Client: The target is a PqqD family protein from Treponema pedis, possibly one domain of it: MNLKEYVLFRFEEKLNETCLIFDLKNYKCYTVGKDEYIILKGIQDNQPMKYLASMLKHSYENYTQSEIEHKIKTFIDELVNLDLIEV
The starting binder is a nanobody: QVQLQESGGGLVQPGGSLRLSCAASGRTFRSYTMGWFRQAPGKGREFVASISASDGYTDYTDSVKGRFTISRDNAKNTMYLQMNNLKPEDTATYYCARIRPLDLKITAEQADHWGQGTQVTVSS

Folding the sequences together gives this model.
């Protein structure tokens, strides 16, 4: 899966660890957090789902690995619905 | 344009049950993650439960797991919260909310539309 070529994202550590997502095709911007940035960066770096979930484990200590993977899948499905990613 | 309307609140004894409904107007219900939040007097709105748009995945705050069940009926544009084994600490105004996409954690700041709330009072 790959982010669409018109999608950019930028992590702003000095702005309370905010991630901005720019949709240059539809002229939209989304504001998300560090965990979402980790997922976007991992997608860009071709990391497997299990690795992404392991990186989020400390943020979701009361969730199993499988539950975290489902949260990531839901996030990816939302990217698909917004036309921001090709799976 | 989007309107959310809760119903089903009331006064109940500890151990009792209530079912809340959230009726949504407009075409956007089925495309959005929906959530229930609650607010006790003098406190902020706290997350209770959410249900995803894509596959109906549900999530709950720890204090309600096993007691509350969220569901949705996209044909009726309605979300439900079945609340069993109610406790005095569940007393609050309950709000349904539409959640902006792309947030892994569901907080009140991620809600872009709110209902007007329905009161739930659990009193012995």
């Amino acid at each position: 899966m790959n982010l669409k070529e018109y999608v950019l994202f930028r992590f702003e550590e000095k702005l309370n660890e905010t991630c901005l997502i720019f949709d240059l095709k539809n002229y939209k911007c989304y504001t998300v957090g560090k965990d979402e940035y980790i997922i976007l960066k991992g997608i860009q770096d071709n990391q497997p789902m299990k690795y992404l979930a392991s990186m989020l484990k400390h943020s979701y200590e009361n969730y199993t690995q499988s539950e975290i993977e489902h949260k990531i899948k839901t996030f990816i499905d939302e990217l698909v619905n917004l036309d921001l990613i090709e799976v | 344009q989007v309107q959310l309307q809760e119903s089903g609140g009331g006064l109940v004894q500890p151990g009792g049950s209530l079912r809340l409904s959230c009726a949504a107007s407009g075409r956007t219900f089925r495309s959005y993650t929906m959530g229930w939040f609650r607010q006790a007097p003098g406190k902020g709105r706290e997350f209770v439960a959410s249900i995803s748009a894509s596959d109906g995945y549900t999530d709950y705050t720890d204090s309600v797991k096993g007691r509350f069940t969220i569901s949705r009926d996209n044909a009726k544009n309605t979300m439900y919260l079945q609340m069993n084994n109610l406790k005095p600490e569940d007393t609050a105004t309950y709000y349904c909310a539409r959640i902006r996409p792309l947030d892994l954690k569901i907080t009140a700041e991620q809600a872009d539309h709110w209902g007007q709330g329905t009161q739930v009072t659990v009193s012995s």
Where does the binder sit?

Consultant: Two of its loops do most of the work in the model. CDR3 lies along target residues such as Tyr30, Glu36, Phe75, Glu78 and Leu82, a mix of greasy and acidic side chains. CDR2 lies near target Tyr63, His70, Lys71 and Asp77. Numbering runs sequentially along each chain as shown. Everything here, structures and binding effects alike, is computed rather than measured, and may be mistaken.

Client: Start with CDR3. Binder Leu104 packs on target Asp35, Glu36, Ile39 and Lys71, and its backbone hydrogen-bonds to Glu36. Is binding impaired by L104V?

Consultant: Yes, severely, according to the prediction, so the starting design remains the current lead. The model no longer settles on a trustworthy arrangement, so Val104's contacts can't be read. A likely reason is that valine is shorter and offers less greasy surface.

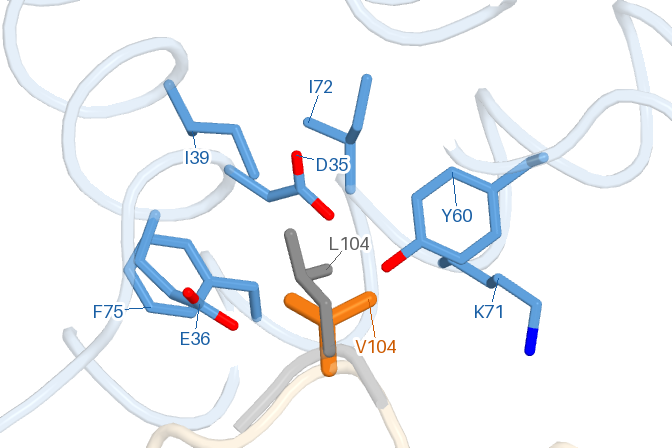
L104V, with the old side chain gray, the new one orange and target residues blue, including Asp35, Glu36, Ile39 and Lys71. Throughout, dashed lines are the polar contacts of just the one model drawn; the text follows the consensus of the predictions, so the two can differ.

Client: In CDR2, Ser52 only grazes target Thr74. What happens to binding of the target when the binder carries S52T?

Consultant: Binding probably improves, and S52T joins the current lead. Thr52 now packs against target Thr74, and binder Pro101 picks up a contact with Glu78. The extra methyl group on threonine plausibly supplies the added packing.

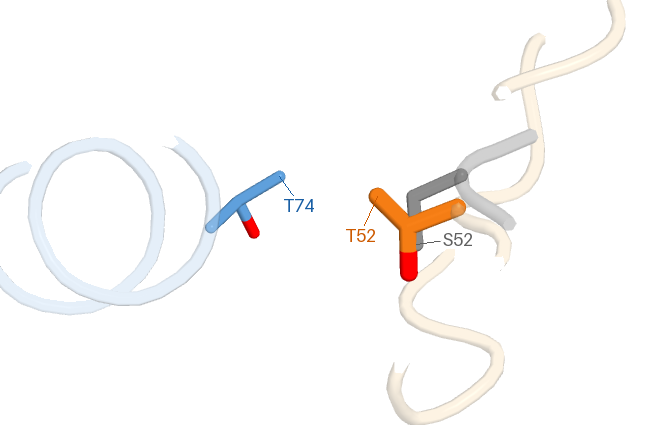
S52T beside target Thr74.

Client: Back in CDR3, Asp103 sits close to target Glu36, acid near acid. Explain how D103H changes binding to the target.

Consultant: It is predicted to boost binding, by a large margin, so D103H is carried forward with S52T. His103 packs on target Val32, while Pro101 gives up its contact with Glu78. Relief from the repulsion between two negative charges probably helps.

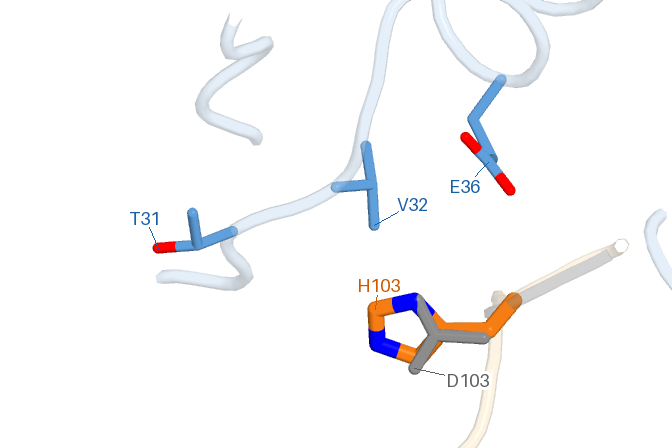
D103H near target Thr31, Val32 and Glu36.

Client: Next, a triple swap, L102M+H103E+K105W. Leu102 packs on target Tyr30, Phe75, Glu78, Leu79 and Leu82, with a backbone hydrogen bond to Glu78. His103 packs on Val32, and Lys105 on Tyr60. Would this trial likely compromise the hold of the binder on the target?

Consultant: Yes, the prediction is a much weaker hold, and the current lead is unchanged. No reliable pose emerges, so the new contacts are unknown. Returning an acid to position 103, near target Glu36, may contribute, but the three swaps can't be separated.

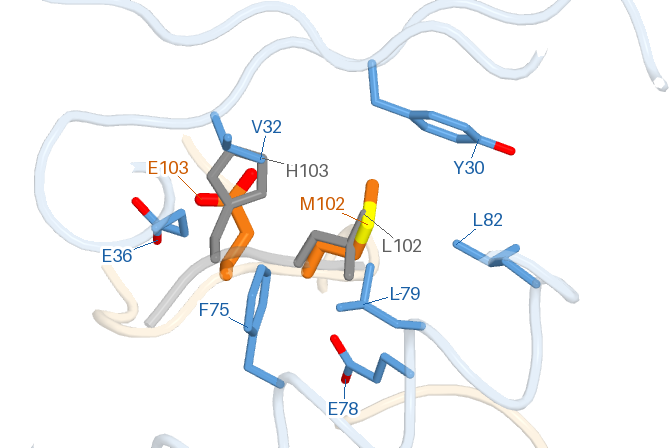
L102M+H103E among target residues including Tyr30, Val32, Glu36, Phe75 and Glu78.

Client: Then take position 102 alone, with Leu102 touching the same five target residues. Does the L102Y variant show enhanced affinity over the current lead?

Consultant: No, affinity is predicted to be far lower, and Leu102 stays. Tyr102 still packs on target Tyr30, Phe75 and Leu82 and keeps the backbone hydrogen bond to Glu78, but its packing on Glu78 and Leu79 goes. Nearby, Ser54 loses Asp77, Pro101 loses Leu82, and Leu104 trades Asp35 for Phe75. The bulkier, more polar tyrosine probably suits this greasy patch less well.

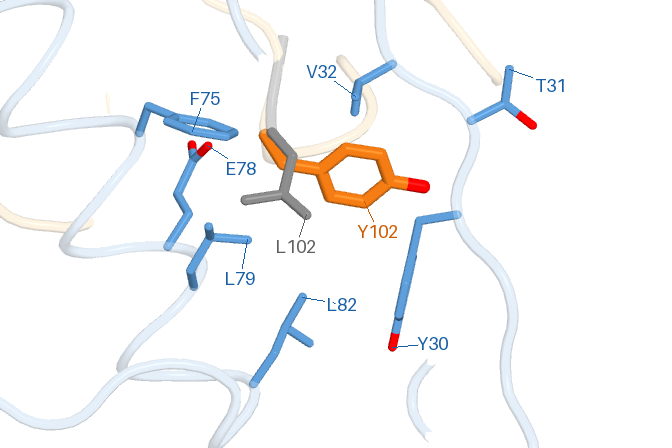
L102Y among target Tyr30, Phe75, Glu78, Leu79 and Leu82.

Client: Now D55H+Y57K+K105S. In the current lead, Asp55 hydrogen-bonds to target His70 and forms a salt bridge with Lys73. Tyr57 packs on His70, and Lys105 on Tyr60. For this variant, indicate the direction of any change in binding to the target.

Consultant: Sharply downward, by the prediction, so none of the three is kept. The model gives no dependable pose from which to read contacts. Losing the negative charge of Asp55 beside target Lys73 could hurt, though the trial can't assign blame to one swap.

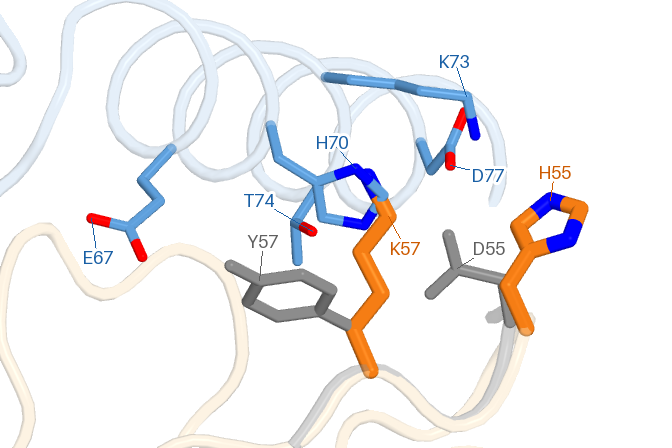
D55H+Y57K laid onto the earlier design's pose, near target His70, Lys73, Thr74 and Asp77.

Client: Another triple: Y57V+D59Y+L102I. Tyr57 packs on target His70. Asp59 packs on and hydrogen-bonds to Tyr63, and pairs with Lys71 in a salt bridge. Leu102 has its five packing partners and its backbone bond to Glu78. Is binding impaired by these swaps?

Consultant: Yes, heavily impaired in the prediction, and the current lead stands. The pose is too uncertain to say what the new residues touch. D59Y removes the charge that pairs with target Lys71, which may matter, but the other two swaps are tangled up with it.

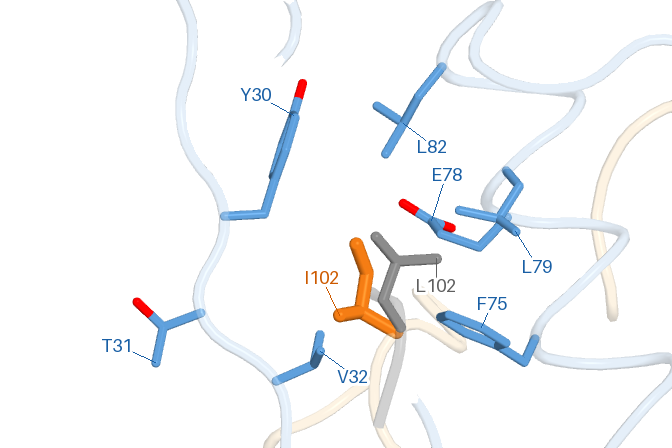
L102I near target Tyr30, Val32, Phe75, Glu78, Leu79 and Leu82.

Client: What happens to binding of the target when the binder carries P101D+L102T+H103I? Pro101 packs on target Leu82, Leu102 on its usual greasy group and Glu78, and His103 on Val32.

Consultant: Binding probably deteriorates badly, so the current lead holds. Again the model is unsure of the pose, and no contacts can be trusted. Two of the swaps put more polar side chains where greasy contacts were, a plausible cost, but the effects can't be divided among the three.

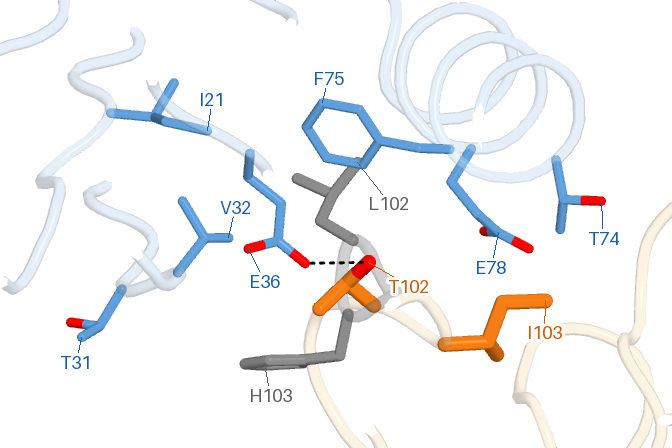
L102T+H103I near target residues including Val32, Glu36, Phe75 and Glu78.

Client: Next is T58P+I99V+K105F. Thr58 and Ile99 have no steady contact with the target, and Lys105 packs on Tyr60. Explain how this set changes binding to the target.

Consultant: It is predicted to boost binding, and all three swaps enter the current lead. Phe105 packs on target Asp35, Tyr60, Tyr63 and Lys71. Leu104 adds a backbone hydrogen bond to Lys71 and packing on Ile72 and Phe75, but loses Ile39, and Ser54 loses Asp77. Pro58 and Val99 still touch nothing steadily. The broad aromatic face of Phe105 may explain part of the gain, but no trial isolates it.

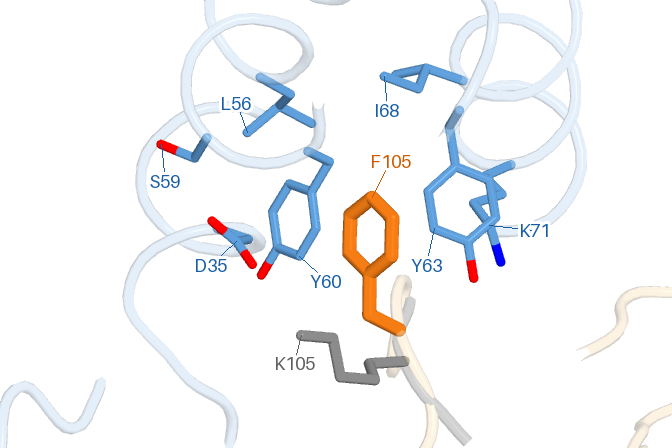
K105F near target Asp35, Tyr60, Tyr63 and Lys71.

Client: Tyr57 still packs on target His70. Would Y57S alone likely compromise the hold of the binder on the target?

Consultant: Yes, the hold is predicted to weaken, and Tyr57 is retained. Ser57 makes only slight contact with target His70 and Thr74. Asp55 loses its hydrogen bond to His70 and ends up near Asp77, another acid. Asp59 loses Tyr63, though Pro101 gains Tyr30. Serine is small and lacks the aromatic ring that covered His70, which probably accounts for some of the loss.

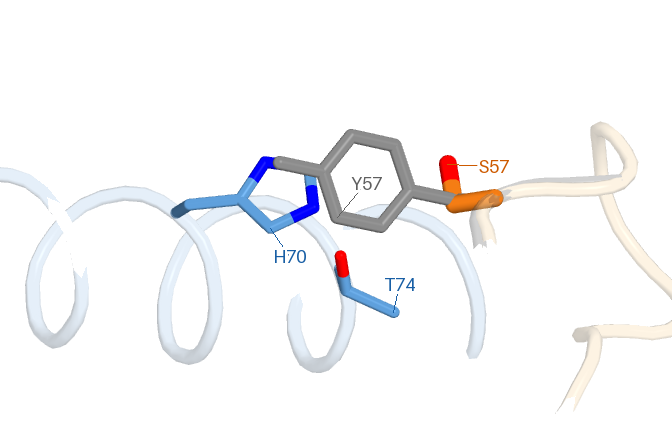
Y57S near target His70 and Thr74, with the old binder laid onto the new pose.

Client: Asp59 packs on and hydrogen-bonds to target Tyr63 and has its salt bridge with Lys71. Does the D59T variant show enhanced affinity over the current lead?

Consultant: No, it is predicted to be diminished, so Asp59 remains. Thr59 makes only a marginal contact with target Lys71. Ser54 gains packing and a hydrogen bond with Asp77, and Asp55 gains a salt bridge with Lys73, yet these don't appear to compensate. Threonine has no charge to pair with Lys71, the likeliest weakness.

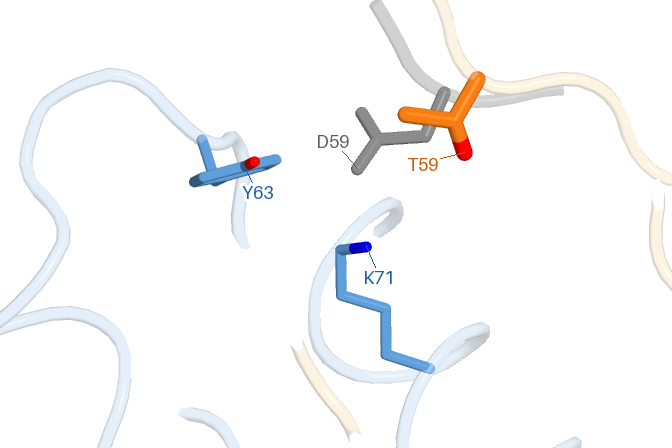
D59T near target Tyr63 and Lys71.

Client: His103 packs on target Val32. For the H103E variant, on its own this time, indicate the direction of any change in binding to the target.

Consultant: Downward: binding is predicted to deteriorate, and His103 stays. Glu103 sits close to target Glu36 and loses the packing on Val32. Two negative charges side by side probably repel, as the starting Asp103 may have done.

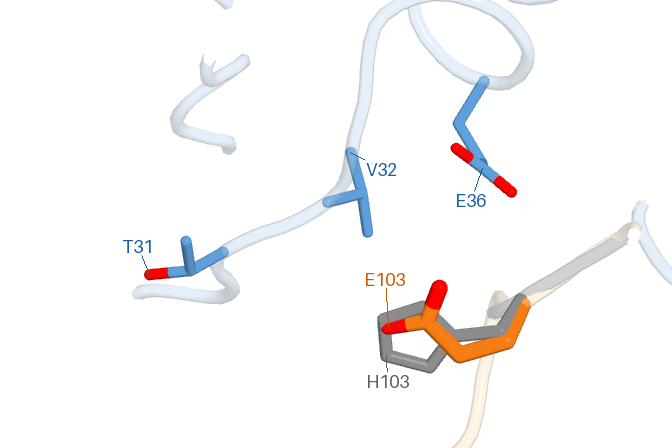
H103E near target Thr31, Val32 and Glu36.

Client: Is binding impaired by D59M+P101Y+L102N? Asp59 holds target Tyr63 and Lys71, Pro101 packs on Leu82, and Leu102 keeps its greasy partners and its link to Glu78.

Consultant: Yes, the prediction shows a large loss, and the current lead is untouched. The model can't place this variant with confidence, so its contacts stay unknown. Methionine can't replace the charge facing target Lys71, one possible factor among three inseparable swaps.

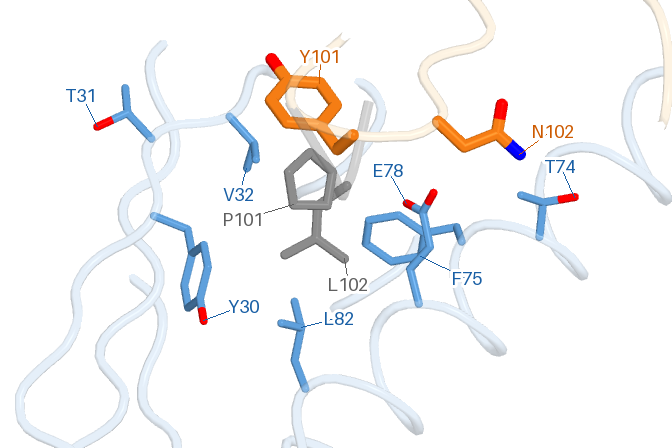
P101Y+L102N laid onto the earlier design's pose, near target Tyr30, Phe75, Glu78 and Leu82.

Client: Leu104 now packs on target Asp35, Glu36, Lys71, Ile72 and Phe75, with backbone hydrogen bonds to Glu36 and Lys71. What happens to binding of the target when the binder carries L104Y?

Consultant: Binding probably deteriorates a great deal, so Leu104 stays. Tyr104's side chain hydrogen-bonds to the backbone of target Asp35, and it still packs on Glu36, Lys71 and Phe75. However, packing on Ile72 and the backbone bond to Glu36 disappear. Phe105 gains Ile68, while Pro101 loses Leu82 and His103 loses Val32. Tyrosine's extra bulk may disturb a fit that suits leucine.

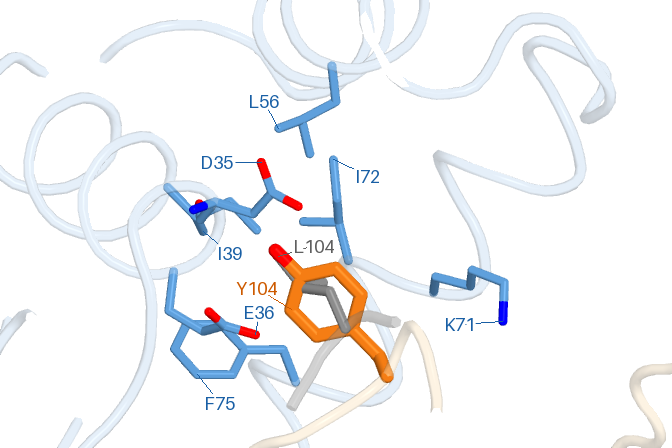
L104Y near target Asp35, Glu36, Lys71, Ile72 and Phe75.

Client: The same swap returns in company, as T52S+P101T+L104Y. Thr52 packs on target Thr74, Pro101 on Leu82, and Leu104 as just described. Explain how this changes binding to the target.

Consultant: It is predicted to erode binding strongly, leaving the current lead in place. No believable pose comes out. L104Y alone already carries a large predicted loss, so it may be enough to explain this one, and the trial says little about the other two swaps.

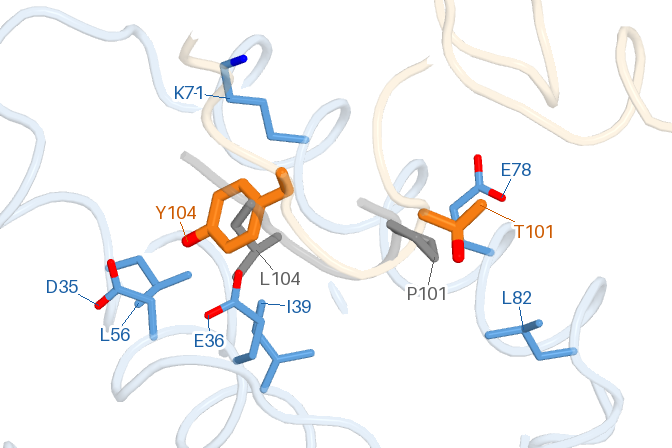
P101T+L104Y near target residues including Asp35, Glu36, Lys71, Glu78 and Leu82.

Client: Asp55 hydrogen-bonds to target His70. Would D55Q likely compromise the hold of the binder on the target?

Consultant: Yes, likely so, by the prediction, and Asp55 is kept. Gln55 packs on target Asp77 and bonds to it through its backbone. New hydrogen bonds also link Ser31's backbone to Asn81, Thr33 to Glu78 and Thr52 to Asp77. Against that, Tyr57 loses His70 and Asp59 loses Tyr63. The contacts don't settle why the losses outweigh the gains, though glutamine does lack aspartate's charge.

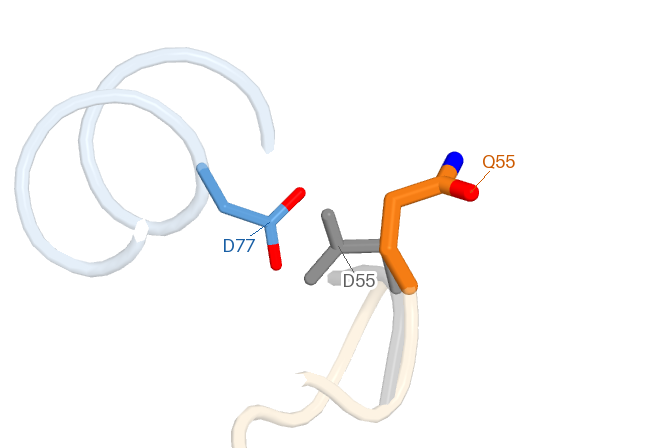
D55Q near target Asp77, with the old binder laid onto the new pose.

Client: So which design finishes best?

Consultant: The one carrying S52T+T58P+I99V+D103H+K105F. It is predicted to bind far better than the start, with a confidently modelled interface.
Final binder: QVQLQESGGGLVQPGGSLRLSCAASGRTFRSYTMGWFRQAPGKGREFVASITASDGYPDYTDSVKGRFTISRDNAKNTMYLQMNNLKPEDTATYYCARVRPLHLFITAEQADHWGQGTQVTVSS

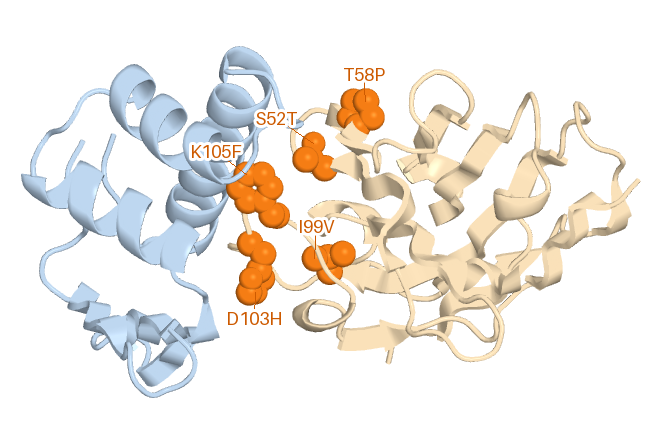
The whole final complex, target pale blue and binder pale orange, with side chains that differ from the start as orange spheres.

Client: What does this target want from a binder, then?

Consultant: The predictions favor a greasy CDR3 core. Leucine suits position 104, where valine and tyrosine each cost a lot alone. Leucine also suits 102, facing target Tyr30, Phe75, Leu79 and Leu82. Tyrosine fails there alone, while methionine, isoleucine, threonine and asparagine fail only in mixed sets.

At 103, near target Glu36, avoid acids; histidine is the better choice. At 105, an aromatic phenylalanine looks useful beside Tyr60 and Tyr63, but its benefit arrives with two other swaps.

In CDR2, keep an aromatic tyrosine at 57 for target His70, and an acid at 59 for Lys71 and Tyr63. Keep aspartate at 55 too, since glutamine's new bonds don't make up for the change. Threonine at 52 adds modest packing on Thr74. Proline at 101 touches Leu82, but it is only ever replaced alongside other residues, so its own value remains open.